The starting design is an antibody Fv set against ubiquitin from Sulfolobaceae, with its light chain making most of the contacts.

Target: MVEVRFKGPLSQFFGASVSVQDCGEVSELLAKLDKGGTLTKEGKIRPGLLVLINGKDWRLHLGPVGLTDIVEVIPVNHGG

Starting Fv: VH: QVQLVQSGAELKKPGSSVKVSCKASGYSLTEYAMNWVKQAPGQGLEWIGRIDLQYNEIHYNQDFKDKATLTVDKSTNTAYMELSSLRSEDTAVYYCARYGLNGKADWGQGTLVTVSS VL: DIQMTQSPSTLSASVGDRVTITCKASENDFLLLSWYQQKPGKAPKLLIYGDDNLQTGVPSRFSGSGSGTDFTLTISSLQPDDFATYYCGQSIWTPHTFGQGTKVEVK

H: and L: mark the heavy and light chains, numbered sequentially, and unprefixed residues are the target's. Every structure and outcome here is computed, with no affinity measured.

CDR-L1 lies along V76 to H78, placing L:F30 against R46, G48, L49 and P75. CDR-L2 forms salt bridges to K41 and R46, and L:W93 rests on P9, P75 and N77. From the heavy chain, H:L101 covers P9, L10 and F13, while CDR-H2 hydrogen-bonds to Q12. Each round mutates the working design, the best so far, and is compared with it.

The first round makes L:E27N, L:D29S and L:L32I. L:E27 grazes H78, L:D29 hydrogen-bonds to N77 and H78, and L:L32 packs on T38 and R46. Together they are predicted to boost binding and are carried forward. L:N27 now packs on H78, L:S29 keeps the bonds to N77 and the H78 backbone, L:I32 keeps its neighbors, and H:L101 reaches T38. Small neutral side chains may fit the target's tail better than the acids.

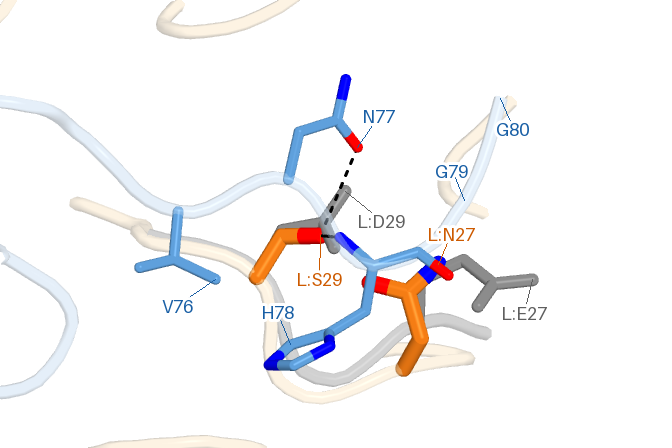
L:D29S and L:E27N beside V76 to G80, with old side chains gray, new ones orange and target residues blue. Each close-up shows one of several predicted models, with close polar atoms joined by dashes; the text counts only contacts that most of the models share.

Round two tries H:R50F, H:Y55L and H:N102L. H:R50 hydrogen-bonds to Q12, H:Y55 to the backbone of S11 and Q12, and H:N102 to that of G36. The variant is predicted to bind far worse. H:L102 packs on G36 and T38, but H:F50 has no stable contact, H:L55 only brushes Q12, H:E57 loses its Q12 bond and H:L101 leaves L10 and T38. Shedding so much polar contact at once probably contributes.

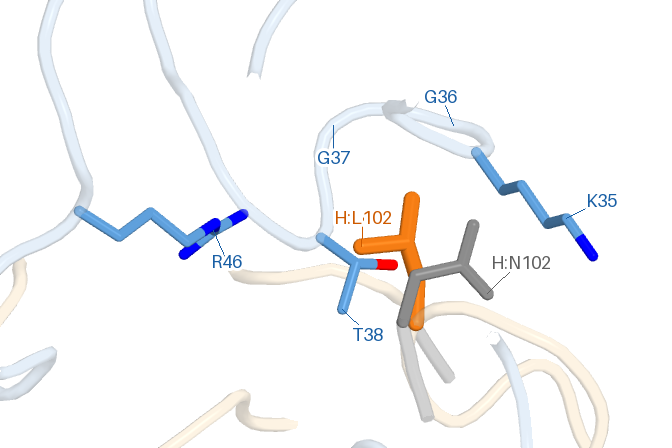
H:N102L near K35, G36, T38 and R46.

Next come L:S29E, L:F30L and L:L31K. L:S29 bonds to N77 and H78, L:F30 occupies its patch and pairs backbones with V76, and L:L31 skims R46. These are predicted to be strongly deleterious, and no reliable pose emerges. Losing the ring and bringing a lysine near R46 are both plausible causes.

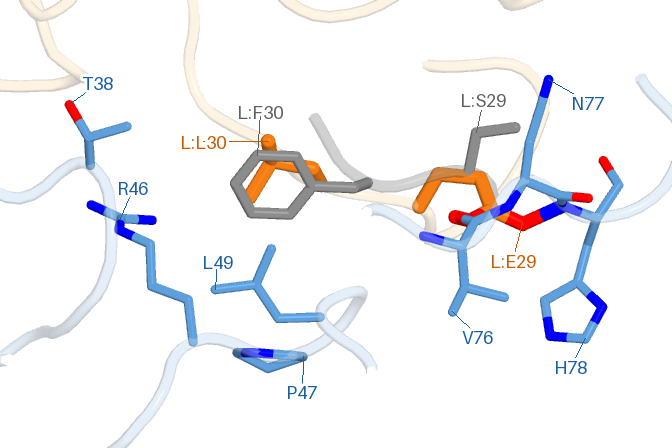
L:F30L and L:S29E with R46, L49 and V76 to H78.

Round four combines H:N102D, L:L31I and L:I92V. H:N102 sits on G36, while L:L31 and L:I92 lightly touch R46 and P9, respectively. The set is predicted to stabilize the complex and joins the working design. H:D102 packs on F13, the L:I31 backbone bonds to R46, L:F30 extends to L10 and L:N53 bonds to G36, though L:I32 leaves R46. The gain may reflect a resettling of the loops.

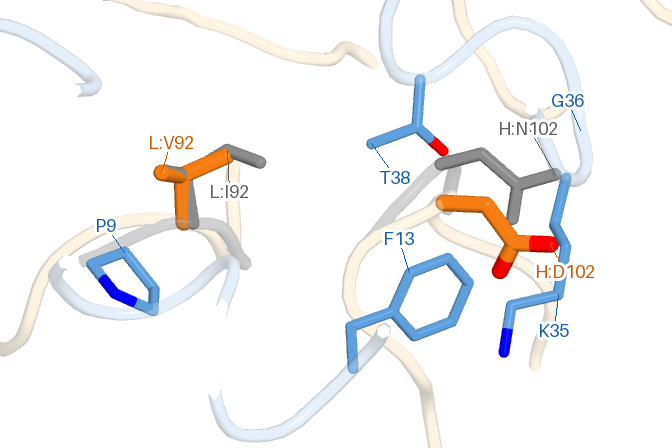
H:N102D and L:I92V with P9, F13, G36 and T38.

In round five the mutations are H:E57T, L:S29G and L:Y49G. H:E57 by now only grazes Q12, L:S29 holds N77 and H78, and framework L:Y49 has no regular target contact. They are predicted to diminish binding. L:G29 makes neither of the serine's bonds, L:N27 leaves H78, and H:L101 slips off P9 and L10. New heavy-chain bonds to G15 and T38 apparently do not compensate.

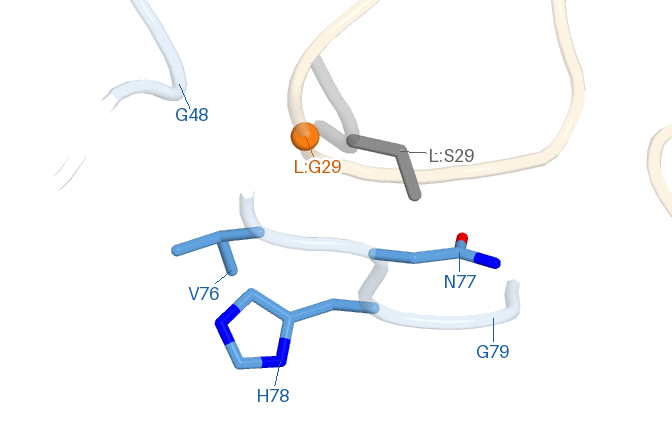
L:S29G near G48 and V76 to G79.

Round six brings H:Y55N, L:F30T and L:D51W, replacing a ring on Q12, the ring between L10 and P75, and the salt bridge to R46. The combination is predicted to destabilize the complex severely, leaving no trustworthy placement. Threonine likely cannot fill the phenylalanine's space, and tryptophan offers R46 no countercharge.

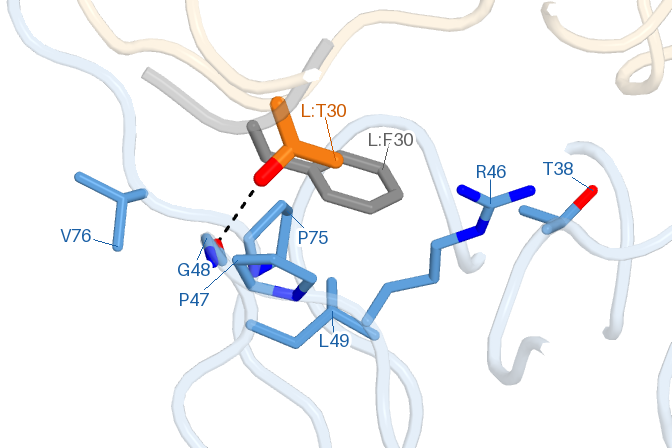
L:F30T among R46, G48, L49, P75 and V76.

H:Y55F and H:Y99L follow. H:Y55 packs on Q12, and H:Y99 makes no lasting contact with the target. This pair is predicted to be beneficial and is kept. H:F55 still packs on Q12, and H:L99 stays out of contact. L:N27 gains a bond to the G79 backbone and L:I32 regains R46, while the L:I31 and L:N53 bonds lapse. The hydroxyl seems dispensable, but the contacts do not readily explain the improvement.

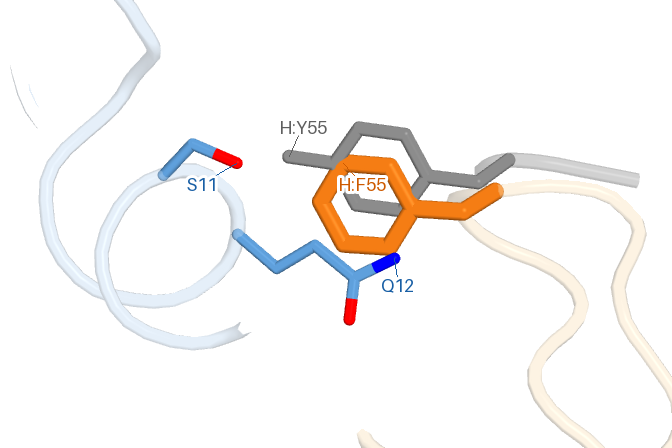
H:Y55F beside S11 and Q12.

Round eight introduces L:F30S, L:G50A and L:D52T. L:F30 fills its patch, the L:G50 backbone bonds to K41 and R46, and L:D52 pairs with K41. The result is predicted to bind much worse, with no credible pose. Serine presumably leaves the patch bare, and alanine may disturb a backbone shape that glycine allows.

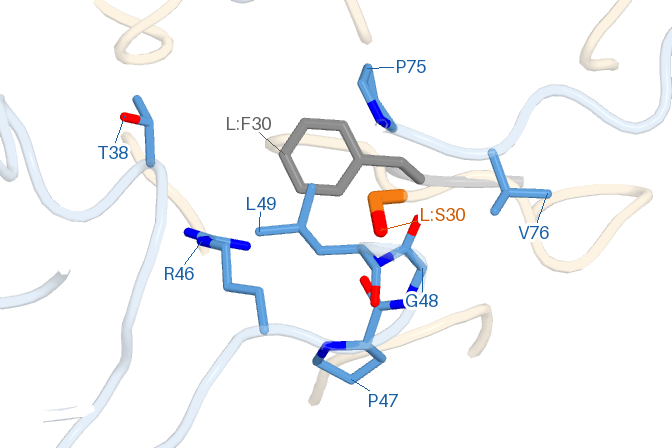
L:F30S overlaid on the earlier design's pose, with R46, G48, L49 and P75.

Round nine makes L:N27E, L:S29D and L:F30W. L:N27 contacts H78 and G79, L:S29 bonds to N77 and H78, and L:F30 spans L10 to P75. The trio is predicted to be deleterious. L:W30 keeps the patch and adds P9 and a bond to the T38 backbone, and L:D29 bonds to H78, but L:E27 scarcely reaches H78 and H:D102 leaves F13. Restoring the starting acids may be the cost, so the tryptophan cannot be judged alone.

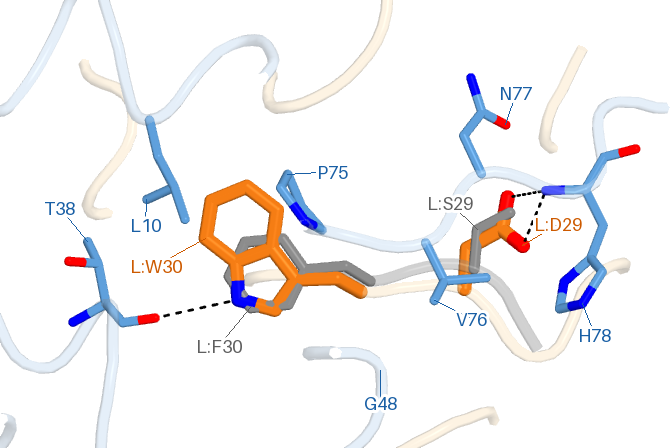
L:F30W and L:S29D with L10, T38 and P75 to H78.

Then come H:L101N, L:I31D and L:W93Y. H:L101 covers P9, L10 and F13, L:I31 brushes R46, and L:W93 lies across P9 and P75 to N77. These are predicted to diminish binding sharply, and the Fv finds no dependable position. A polar amide and a smaller ring probably cover the nonpolar surface around P9 poorly.

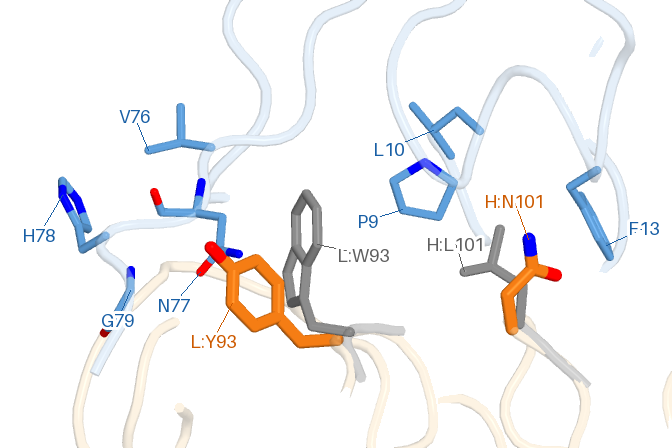
H:L101N and L:W93Y superposed on the earlier design's pose, near P9, L10, F13 and N77.

Round eleven tests L:N27Y, L:F30H and L:N53D. L:N27 meets H78 and G79, L:F30 is in its usual place, and L:N53 skims G36 and K41. They are predicted to destabilize the complex greatly, and the pose is uncertain. Histidine, though aromatic, may be too small and polar for this patch.

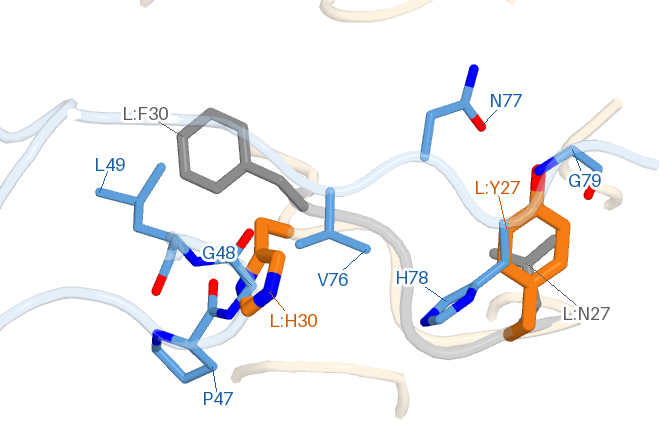
L:F30H and L:N27Y placed on the earlier design's pose, with G48, L49 and V76 to G79.

Round twelve pairs H:F55N with H:D102N, at residues that pack on Q12 and F13, respectively. The change is predicted to be neutral and is not adopted. H:N102 stays on F13, H:N55 barely reaches Q12, and H:D52 takes over the Q12 bond that H:E57 has in the working design. Neither the ring nor the charge looks essential, which shifts suspicion in round six toward the light chain.

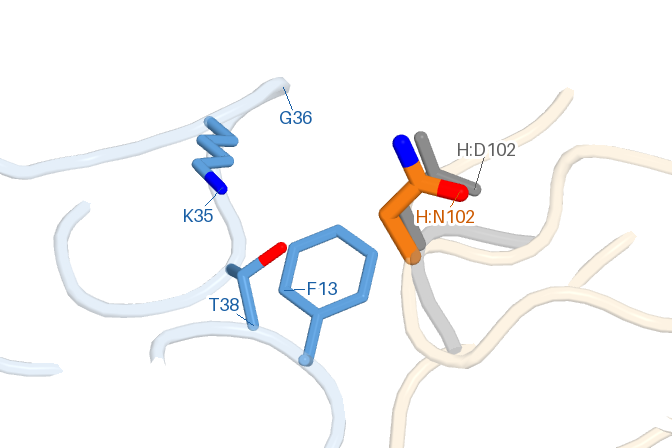
H:D102N with F13, K35, G36 and T38.

The thirteenth round makes H:D52N, L:N27H and L:D52S. H:D52 grazes Q12, L:N27 contacts H78 and G79, and L:D52 forms the salt bridge to K41. Binding is predicted to stay about the same, so the working design stands. H:N52 bonds to Q12 and L:H27 packs on H78 and G79. L:S52 largely releases K41, but L:D51 picks it up, which may offset the loss.

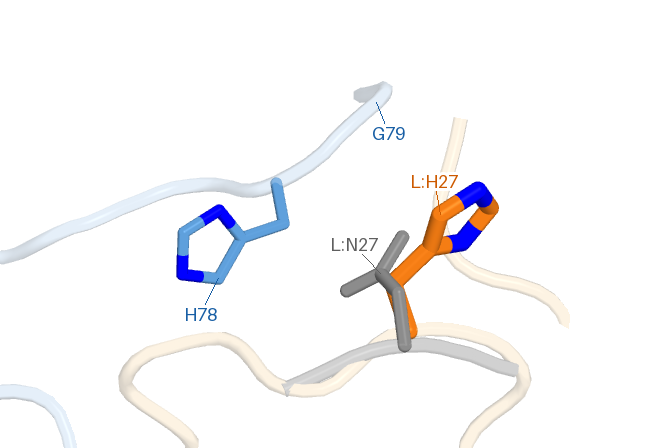
L:N27H against H78 and G79.

Round fourteen tries L:S29P, L:F30Y and L:N53D, where the serine bonds to N77 and H78, the phenylalanine sits in its patch and the asparagine skims G36 and K41. This variant is predicted to bind worse. L:Y30 keeps the packing and bonds to the T38 backbone, and L:D53 pairs with K41. However, L:P29 cannot donate hydrogen bonds and L:N27 loses G79, so a looser hold on the tail is the likely cost.

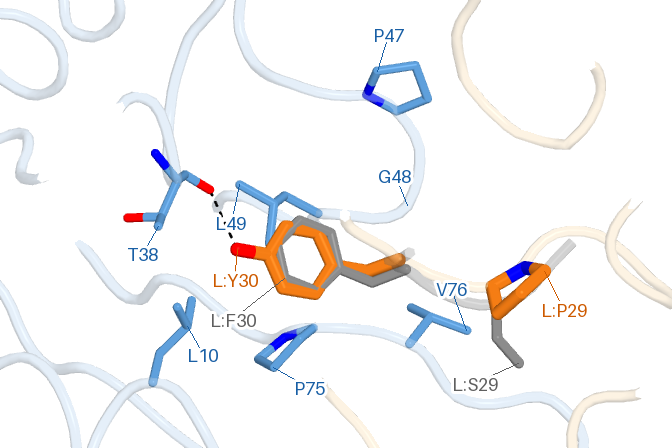
L:F30Y and L:S29P with L10, T38, G48, P75 and V76.

H:F55L, H:L101Q and L:D51E make up round fifteen. H:F55 packs on Q12, H:L101 on P9, L10 and F13, and L:D51 pairs with R46. Together they are predicted to diminish binding. H:L55 touches S11 and Q12, and L:E51 reaches both K41 and R46, but H:Q101 retains only F13 and the H:E57, L:N27 and L:G50 bonds to Q12, G79 and R46 go. Reduced cover of P9 and L10 probably matters.

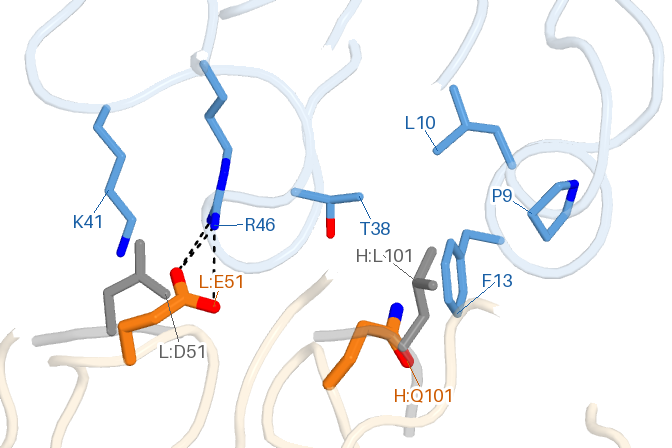
H:L101Q and L:D51E with P9, L10, F13, K41 and R46.

Round sixteen combines H:D102N, L:S29W and L:F30L, whose present residues contact F13, the tail at N77 and H78, and the patch from L10 to P75. The set is predicted to be highly deleterious. H:N102 keeps F13, but L:W29 packs on V76 and N77 without the serine's bonds, and L:L30 falls short of L10. Since H:D102N was part of a neutral round, CDR-L1 is the likelier source.

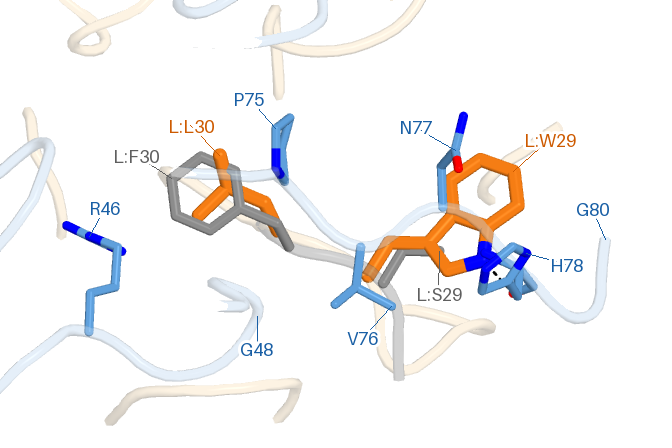
L:F30L and L:S29W with R46, G48 and P75 to H78.

Round seventeen makes H:L101T, L:S29V and L:D52L, replacing the leucine on P9, L10 and F13, the serine bonded to the tail, and the aspartate paired with K41. The design is predicted to bind far worse and yields no reliable pose. Threonine may be too short, and neither valine nor leucine has a polar side chain to offer.

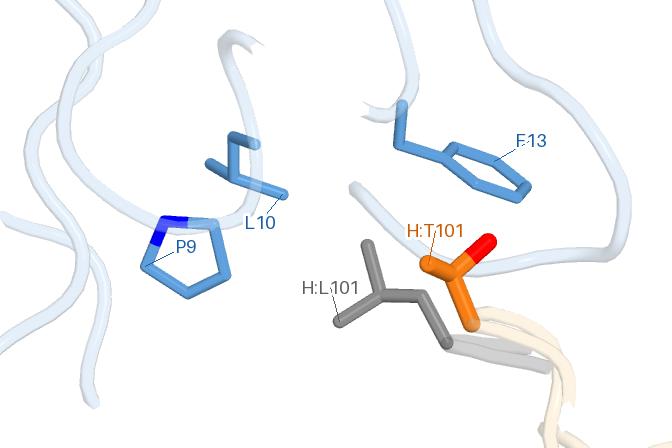
H:L101T laid over the earlier design's pose, facing P9, L10 and F13.

The best design is therefore the one from round seven, carrying H:Y55F, H:Y99L, H:N102D, L:E27N, L:D29S, L:L31I, L:L32I and L:I92V. It is predicted to bind far better than the start, with a confidently modelled interface.

Final Fv: VH: QVQLVQSGAELKKPGSSVKVSCKASGYSLTEYAMNWVKQAPGQGLEWIGRIDLQFNEIHYNQDFKDKATLTVDKSTNTAYMELSSLRSEDTAVYYCARLGLDGKADWGQGTLVTVSS VL: DIQMTQSPSTLSASVGDRVTITCKASNNSFIILSWYQQKPGKAPKLLIYGDDNLQTGVPSRFSGSGSGTDFTLTISSLQPDDFATYYCGQSVWTPHTFGQGTKVEVK

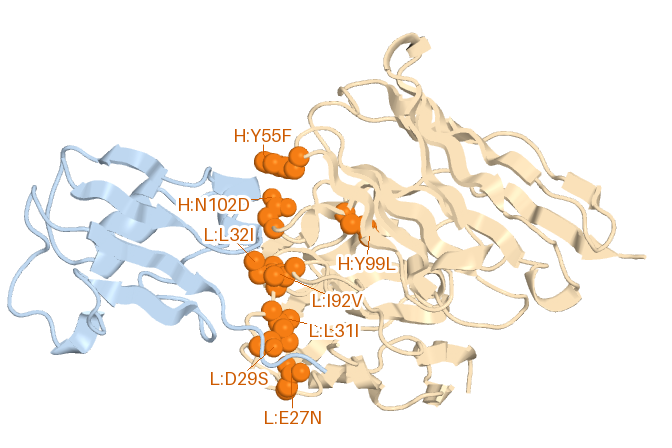
The whole final complex, with the target pale blue, the binder pale orange and side chains that differ from the start as orange spheres.

Because mutations always came in groups, the preferences at single positions remain inferences. The predictions favor a phenylalanine at L:30 against L10, R46, G48, L49 and P75, with its backbone paired to V76. Variants with larger rings keep the packing without coming out ahead, and those with smaller residues fare much worse. They also favor hydrophobic cover around P9, from leucine at H:101 and tryptophan at L:93.

Along the tail, the predictions favor a small hydrogen-bonding serine at L:29 and a neutral polar residue at L:27. K41 and R46 are best met by an acidic CDR-L2, although the partner for K41 can shift, and Q12 accepts several arrangements of CDR-H2. Avoid shrinking L:30, putting polar residues at H:101, or giving up the hydrogen bonds at L:29, since new contacts elsewhere never make up for those changes in these models.